Q: The target is damage-inducible protein DinB from Phycisphaerae.

Target sequence: MSQNDPDHQTDPHAVLLAHDRWANNQLYAACQALSQEQFTQPFPMGTGSLRNNLVHNLGAMRGWTDVLDETESRPRLEEGQHTLDDIIAMHDPIADDFQRAALRRPFDTIINRQRGDESYTFTVGGILAHVTTHSMHHRAQCLNMLRQLGIESLPRSSVMEWMLFADTQ

Starting minibinder: SYFSENVLPEAAGEALAAAIYIAVYAIFKGPETYDQAIELVEDALEYIDENIDNNKYMAPGEFDIFREDLEESLEFMEEHR

Backbone model:
């Protein structure tokens, strides 16, 4: 069993995953103050609403975990019905599984994936970079949706700000 | 700039997030890596200035979120280089 001390992490990928979890939780807390109408309000960006964007981020992370583990793809998370409470409850298990799958091997490890008649080649590092940048992009969309809903104090999501204060979280 | 020559409008969000990723990586590696990362972050900020009002895939508010992160990383690296 491998243990990493998060207070002394020197791996920037592990720090970016820890930031991703922190930033998602900030965003979830802000969404808890919304009405259901606001949470599901359509916007012309991302996957169409705060709810859909949050589910999509979790769905992507879970799907890439299946690729990293070389297991059959689970049904798309986006096809289900999810409340904010459901999303919050799914977050830590999904993030834990992705972190385990992505960080246990050298980042230049090659994963070959068959999908129907198509073959795909990934590296572990490439998958990690994709998931973290994809998550940042969709979180930015969510923050913009919150701004358009009139939320005056947007949740903090800055990587640099979090890094400077990580010891207090 | 490198960004404007190599980033398709529909890929702007992921490209800007990648610039933040590279800046974080450089900060953990140490000041010897800052010059290249600073150049990339400055290119990304210029890209935002050039495209914030004319990208149909990203709203100005989304660009502003990335700008804040990029500016903070730039300030850190400039201060500690």
């Amino acid at each position: 069993m491998s243990q990493n001390d998060p207070d002394h992490q020197t791996d920037p990928h592990a720090v970016l995953l820890a930031h991703d979890r922190w930033a998602n939780n900030q965003l979830y807390a802000a969404c808890q103050a919304l009405s259901q109408e606001q949470f599901t309000q359509p916007f012309p960006m991302g996957t169409g609403s705060l709810r859909n964007n949050l589910v999509h981020n979790l769905g992507a992370m879970r799907g890439w975990t299946d690729v990293l583990d070389e297991t059959e793809s689970r049904p798309r998370l986006e096809e289900g019905q999810h409340t904010l409470d459901d999303i919050i409850a799914m977050h830590d298990p999904i993030a834990d599984d992705f972190q385990r799958a992505a960080l246990r091997r050298p980042f230049d490890t090659i994963i070959n994936r068959q999908r129907g008649d198509e073959s795909y080649t990934f590296t572990v590092g490439g998958i990690l970079a994709h998931v973290t940048t994809h998550s940042m992009h969709h979180r930015a969309q969510c923050l913009n949706m919150l701004r358009q809903l009139g939320i005056e104090s947007l949740p903090r999501s800055s990587v640099m700000e979090w890094m400077l204060f990580a010891d207090t979280q | 700039s490198y960004f404007s020559e190599n980033v398709l409008p529909e890929a702007a969000g992921e490209a800007l997030a990648a610039a933040i990723y590279i800046a974080v990586y450089a900060i953990f590696k140490g000041p010897e890596t800052y010059d290249q990362a600073i150049e990339l972050v400055e290119d990304a900020l210029e890209y935002i200035d050039e495209n914030i009002d004319n990208n149909k895939y990203m709203a100005p508010g989304e660009f502003d979120i990335f700008r804040e992160d990029l500016e903070e990383s730039l300030e850190f690296m400039e201060e500690h280089r």

A: Every structure and outcome here comes from computational prediction, and none from an experiment.

Q: What does the binder mutation E62K do?

A: E62, on binder helix 4, rests against the target's Q141 and N144. Replacing it with lysine is computed to be unfavorable. The mutant has no reliably predicted binding mode, so it is only an inference that this spot tolerates a long, positive side chain poorly.

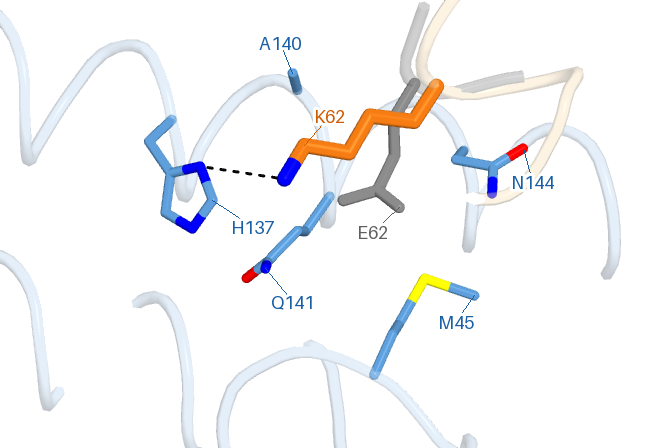
E62K is shown near target Q141 and N144, with the old side chain gray, the new one orange and target residues blue. Throughout, dashed lines are the polar contacts of just the one model drawn; the discussion ignores those that don't recur across predictions.

Q: What about F66S with E72R?

A: Binder F66 touches target A140, while binder E72 hydrogen-bonds to the target's S158, touches its M160 and lies near its like-charged E161. The pair is computed to be unfavorable, and its placement is uncertain. Arginine might relieve the repulsion, but losing the aromatic ring or the hydrogen bond could outweigh that.

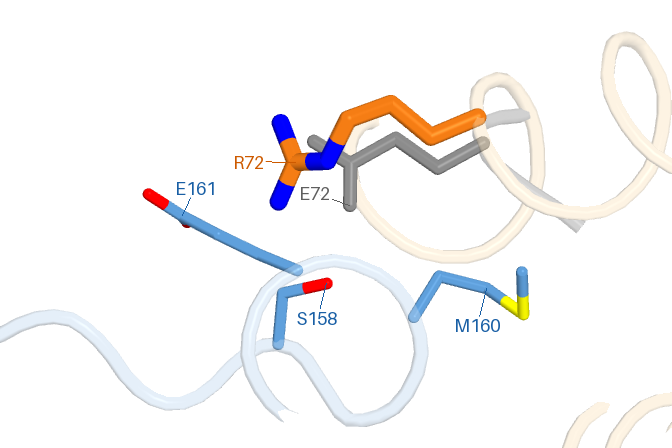
E72R is laid onto the earlier design's pose beside target S158, M160 and E161.

Q: And A17Y with E62Q?

A: A17, on binder helix 2, sits against target T133 and M136, and binder E62 meets target Q141 and N144. This mutant is also computed to be unfavorable, with no dependable complex to inspect. Tyrosine may be too large for alanine's space, though the lost charge could matter too.

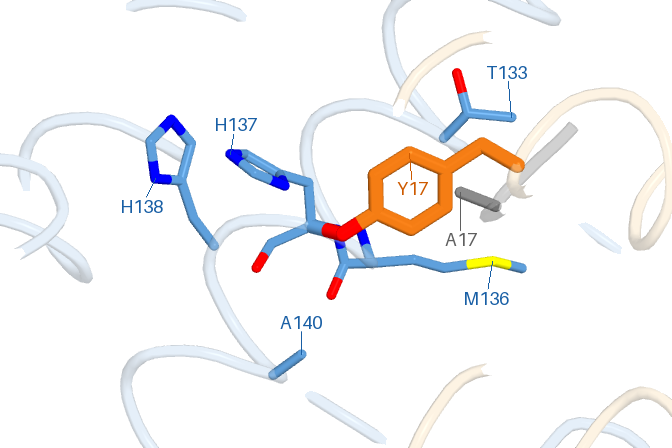
A17Y is shown with target T133, M136 and H137.

Q: How do E62D, I65F and F66Y fare together?

A: The original residues cover the target's A140, Q141, L143 and N144. Changing all three is computed to be unfavorable, so the starting design remains the running best. The prediction settles on no clear arrangement, and no single mutation can be blamed.

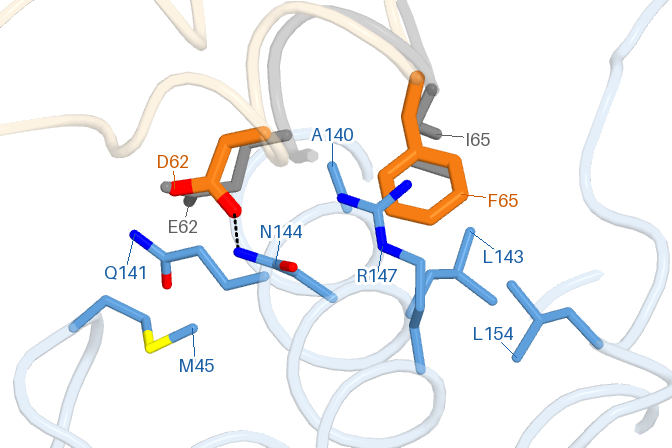
I65F and E62D are shown near target A140, Q141, L143 and N144.

Q: What happens with F28L and S73M?

A: Binder F28 lies against target P12, V15 and M163, and binder S73 touches target M160. The pair is computed to be strongly favorable and becomes the running best. Leucine keeps the ring's partners and adds target T10, while methionine stays on target M160. A few contacts elsewhere disappear. A longer nonpolar side chain plausibly suits that target methionine better than serine does, but neither mutation is tested alone.

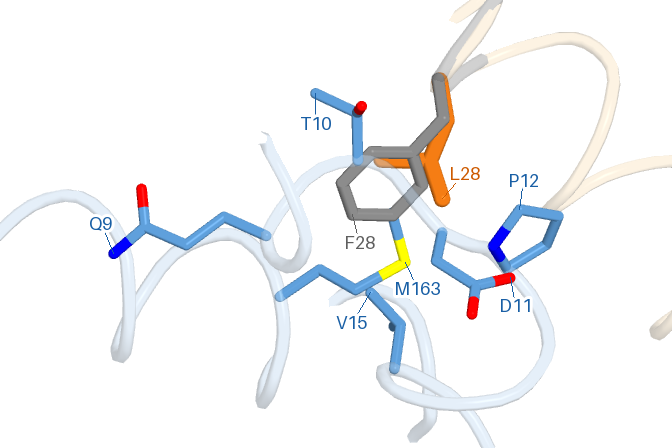
F28L is shown among target T10, P12, V15 and M163.

Q: What about L28F with M73L?

A: Binder L28 touches target T10, P12, V15 and M163, and binder M73 touches target M160. Against the running best, the mutant is computed to be unfavorable. Both replacements keep the same partners, so the contacts explain little. The difference may lie in how closely the shapes fit.

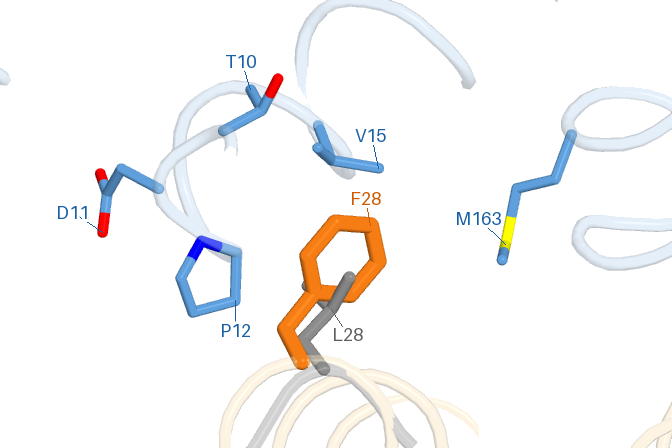
L28F is shown with target T10, P12, V15 and M163.

Q: What does I65S do?

A: Binder I65 rests on target A140 and L143. Serine there is computed to be unfavorable. It still reaches the alanine but loses the leucine, suggesting that a small polar side chain covers too little of this nonpolar patch.

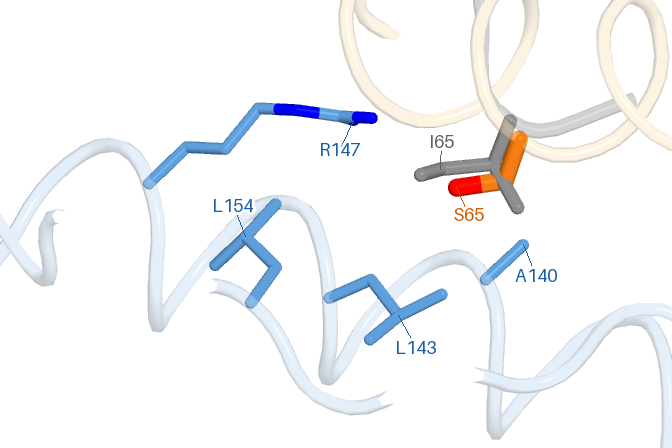
I65S is shown beside target A140 and L143.

Q: And G61E?

A: Binder G61, on helix 4, makes a backbone hydrogen bond to target R147. Glutamate is computed to be favorable and joins the running best. It lies along that arginine and forms a salt bridge with it, a likely source of the gain. Hydrogen bonds also appear from binder E62 to target N144 and from binder D69 to target S158.

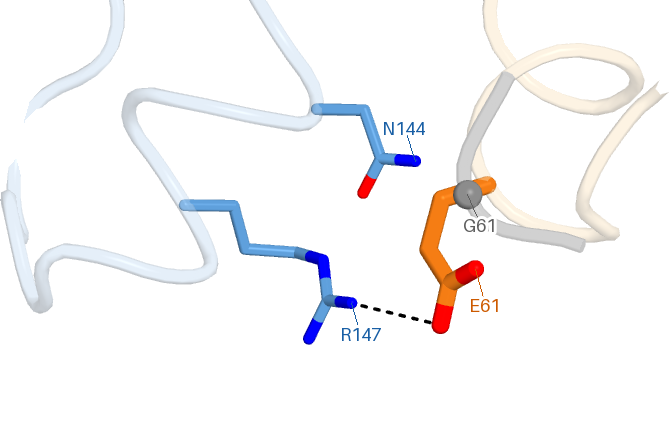
G61E is shown with target N144 and R147.

Q: How does L28A with M73S fare?

A: Binder L28 spans target T10, P12, V15 and M163, while binder M73 now touches target V159 and M160. Shrinking both is computed to be strongly unfavorable. Alanine retains only target P12 and serine only target M160, so lost nonpolar packing is the probable cost.

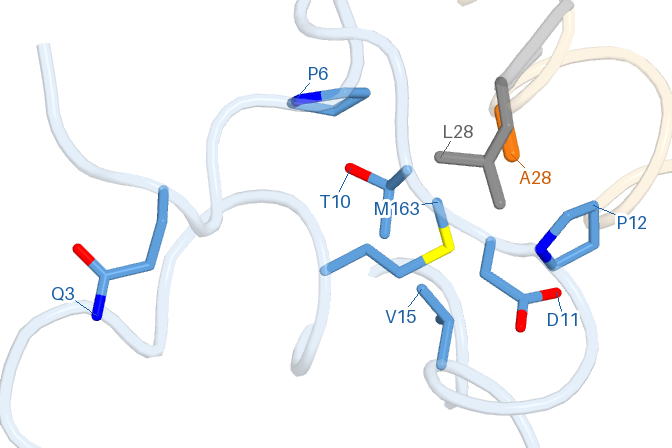
L28A is shown near target T10, P12, V15 and M163.

Q: What comes of G13W with V24A?

A: On binder helix 2, G13 only grazes target H137, and V24 touches target L16 and M163. This combination is computed to be favorable, and both mutations carry forward. Tryptophan lies across target T133, H134 and H137, and alanine meets target V159. The binder shifts, its Y21 trading a hydrogen bond with target H13 for one with target H19. The large ring may fill unused space while alanine permits the shift, but their contributions cannot be separated.

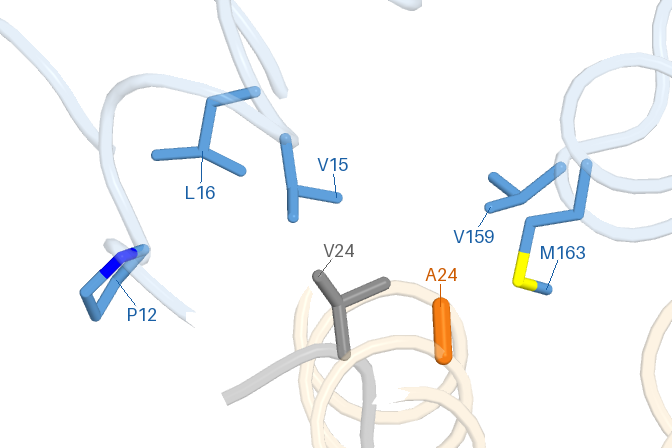
V24A is shown with target L16, V159 and M163.

Q: What does D69E do?

A: Binder D69 sits against target S158. Although it preserves the charge, the mutation is computed to be strongly unfavorable. Glutamate touches target S158 and V159 and hydrogen-bonds to the latter's backbone, while binder Y21 loses its packing against target H19. These contacts do not readily explain so large a penalty; perhaps the extra length disturbs the fit.

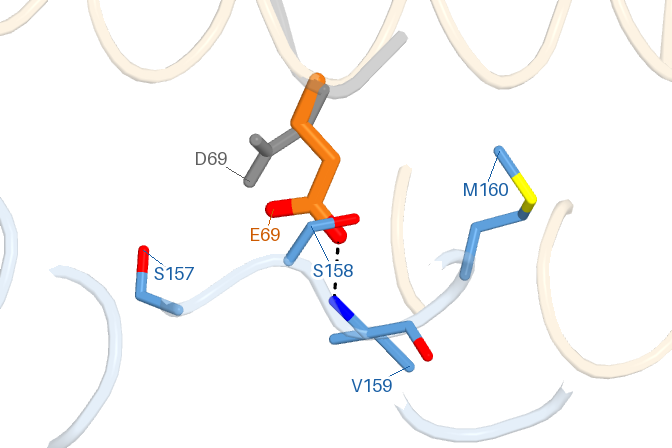
D69E is shown beside target S158, V159 and M160.

Q: What about W13G, L28Y and M73L?

A: Binder W13 covers target T133, H134 and H137, binder L28 meets target V15 and M163, and binder M73 meets target M160. Together the mutations are computed to be strongly unfavorable. Glycine hardly reaches target H137, tyrosine moves to target Q9 and T10, and leucine stays on target M160. Losing the packing of both binder W13 and L28 is a plausible cause.

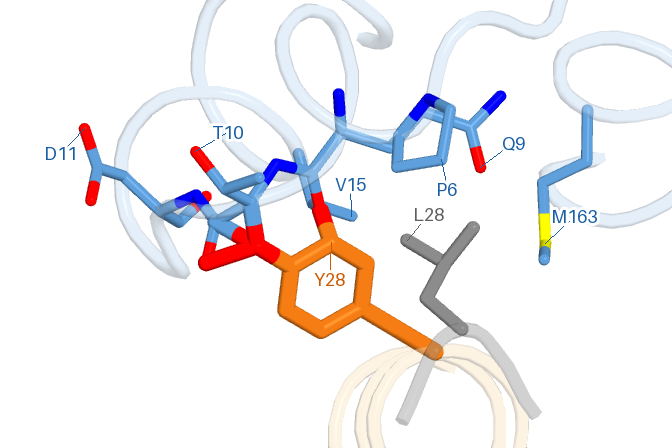
L28Y is shown among target Q9, T10, V15 and M163.

Q: And A17V, A59T and E62L?

A: Binder A17 sits against target T133 and M136, and A59, in a binder loop, brushes target N144. Binder E62 now hydrogen-bonds to target H137 and touches target A140. The mutant is computed to be strongly unfavorable and cannot be placed with confidence. Valine may crowd its neighbors, and leucine's side chain cannot supply glutamate's hydrogen bond.

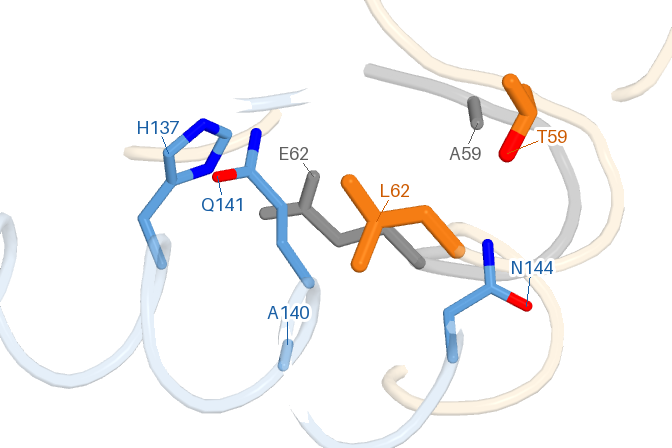
E62L and A59T are shown near target H137, A140 and N144.

Q: How does I20Y fare?

A: I20, on binder helix 2, nestles against target M136 and V159. Tyrosine is computed to be strongly unfavorable. No trustworthy arrangement emerges, but a bulky ring with a polar tip probably fits badly between these nonpolar side chains.

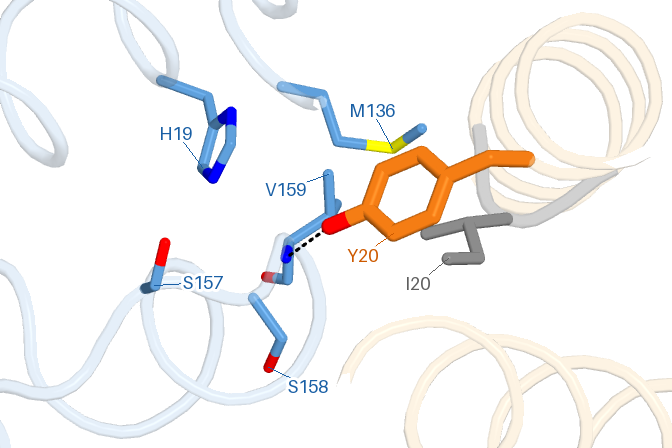
I20Y is shown with target H19, M136 and V159.

Q: What happens with E72P and F76I?

A: Binder E72 hydrogen-bonds to target S158, and both original residues touch target M160. The pair is computed to be unfavorable. Proline loses the hydrogen bond and scarcely reaches the methionine, which isoleucine still touches. Binder D69 gains hydrogen bonds to the target backbone, but proline may also distort helix 4.

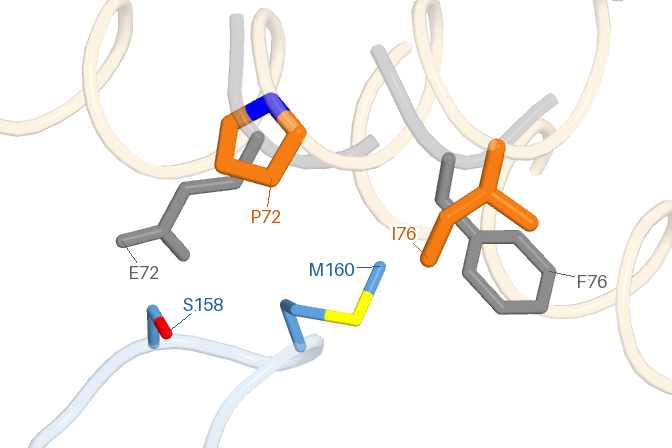
E72P and F76I are shown beside target S158 and M160.

Q: What about S4N, A11D and I65F?

A: Binder S4 and A11 make no consistent contact with the target, while binder I65 rests on target A140 and L143. The mutant is computed to be favorable and becomes the running best. The new asparagine and aspartate remain off the interface, whereas phenylalanine keeps isoleucine's partners and adds target N144, R147 and L154. That wider coverage is the likeliest reason, though it is not isolated. The earlier unfavorable mutant containing I65F had different accompanying mutations and a different background.

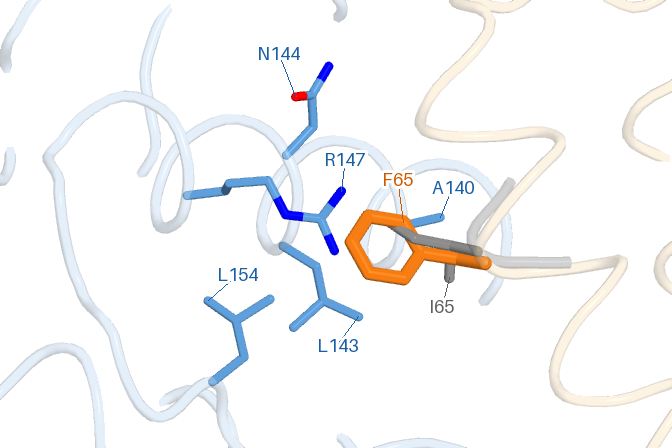
I65F is shown among target A140, L143, N144, R147 and L154.

Q: And A17L with F76Y?

A: Binder A17 still sits against target T133 and M136, and binder F76 against target M160. This pair is computed to be strongly unfavorable, with no well-defined complex. Every larger residue tried at binder position 17 comes with a loss, which suggests tight space, although each arrives with other mutations.

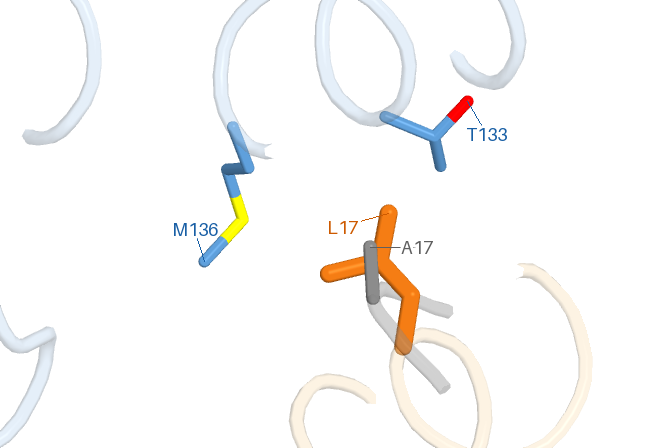
A17L is shown with target T133 and M136.

Q: Which design is best overall?

A: It carries S4N, A11D, G13W, V24A, F28L, G61E, I65F and S73M. Relative to the start it is computed to be strongly favorable, and its interface is confidently predicted.

Final sequence: SYFNENVLPEDAWEALAAAIYIAAYAILKGPETYDQAIELVEDALEYIDENIDNNKYMAPEEFDFFREDLEEMLEFMEEHR

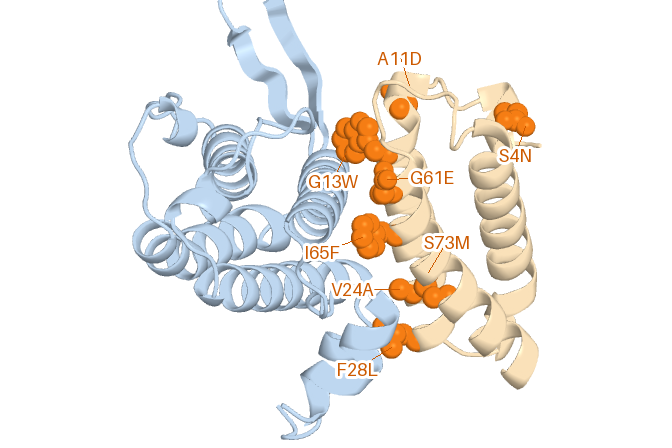
The final complex is shown with the target pale blue, the binder pale orange and side chains that differ from the start as orange spheres.

Q: What does this target want from a binder?

A: The predictions favor a largely nonpolar face on binder helices 2 and 4. On helix 2, that means tryptophan at 13 against target T133, H134 and H137, alanine at 17 and 24, isoleucine at 20 against target M136 and V159, and leucine at 28 against target V15 and M163. Binder Y21 adds broad packing and a hydrogen bond to target H19.

On helix 4, they favor a large nonpolar residue at 65 over target A140 and L143, with methionine at 73 and phenylalanine at 76 against target M160. Binder E62, D69 and E72 supply hydrogen bonds to the target's H137, V159 backbone and S158, respectively. Glutamate is favored over glycine at 61, though in the final complex it touches target N144 and the salt bridge is gone.

The predictions discourage extra bulk at binder positions 17 and 20, small residues at 28, 65 and 73, lengthening D69, replacing E62, and proline or arginine at 72. Many of these preferences rest on combined mutations, so the most direct evidence is at 20, 61, 62, 65 and 69.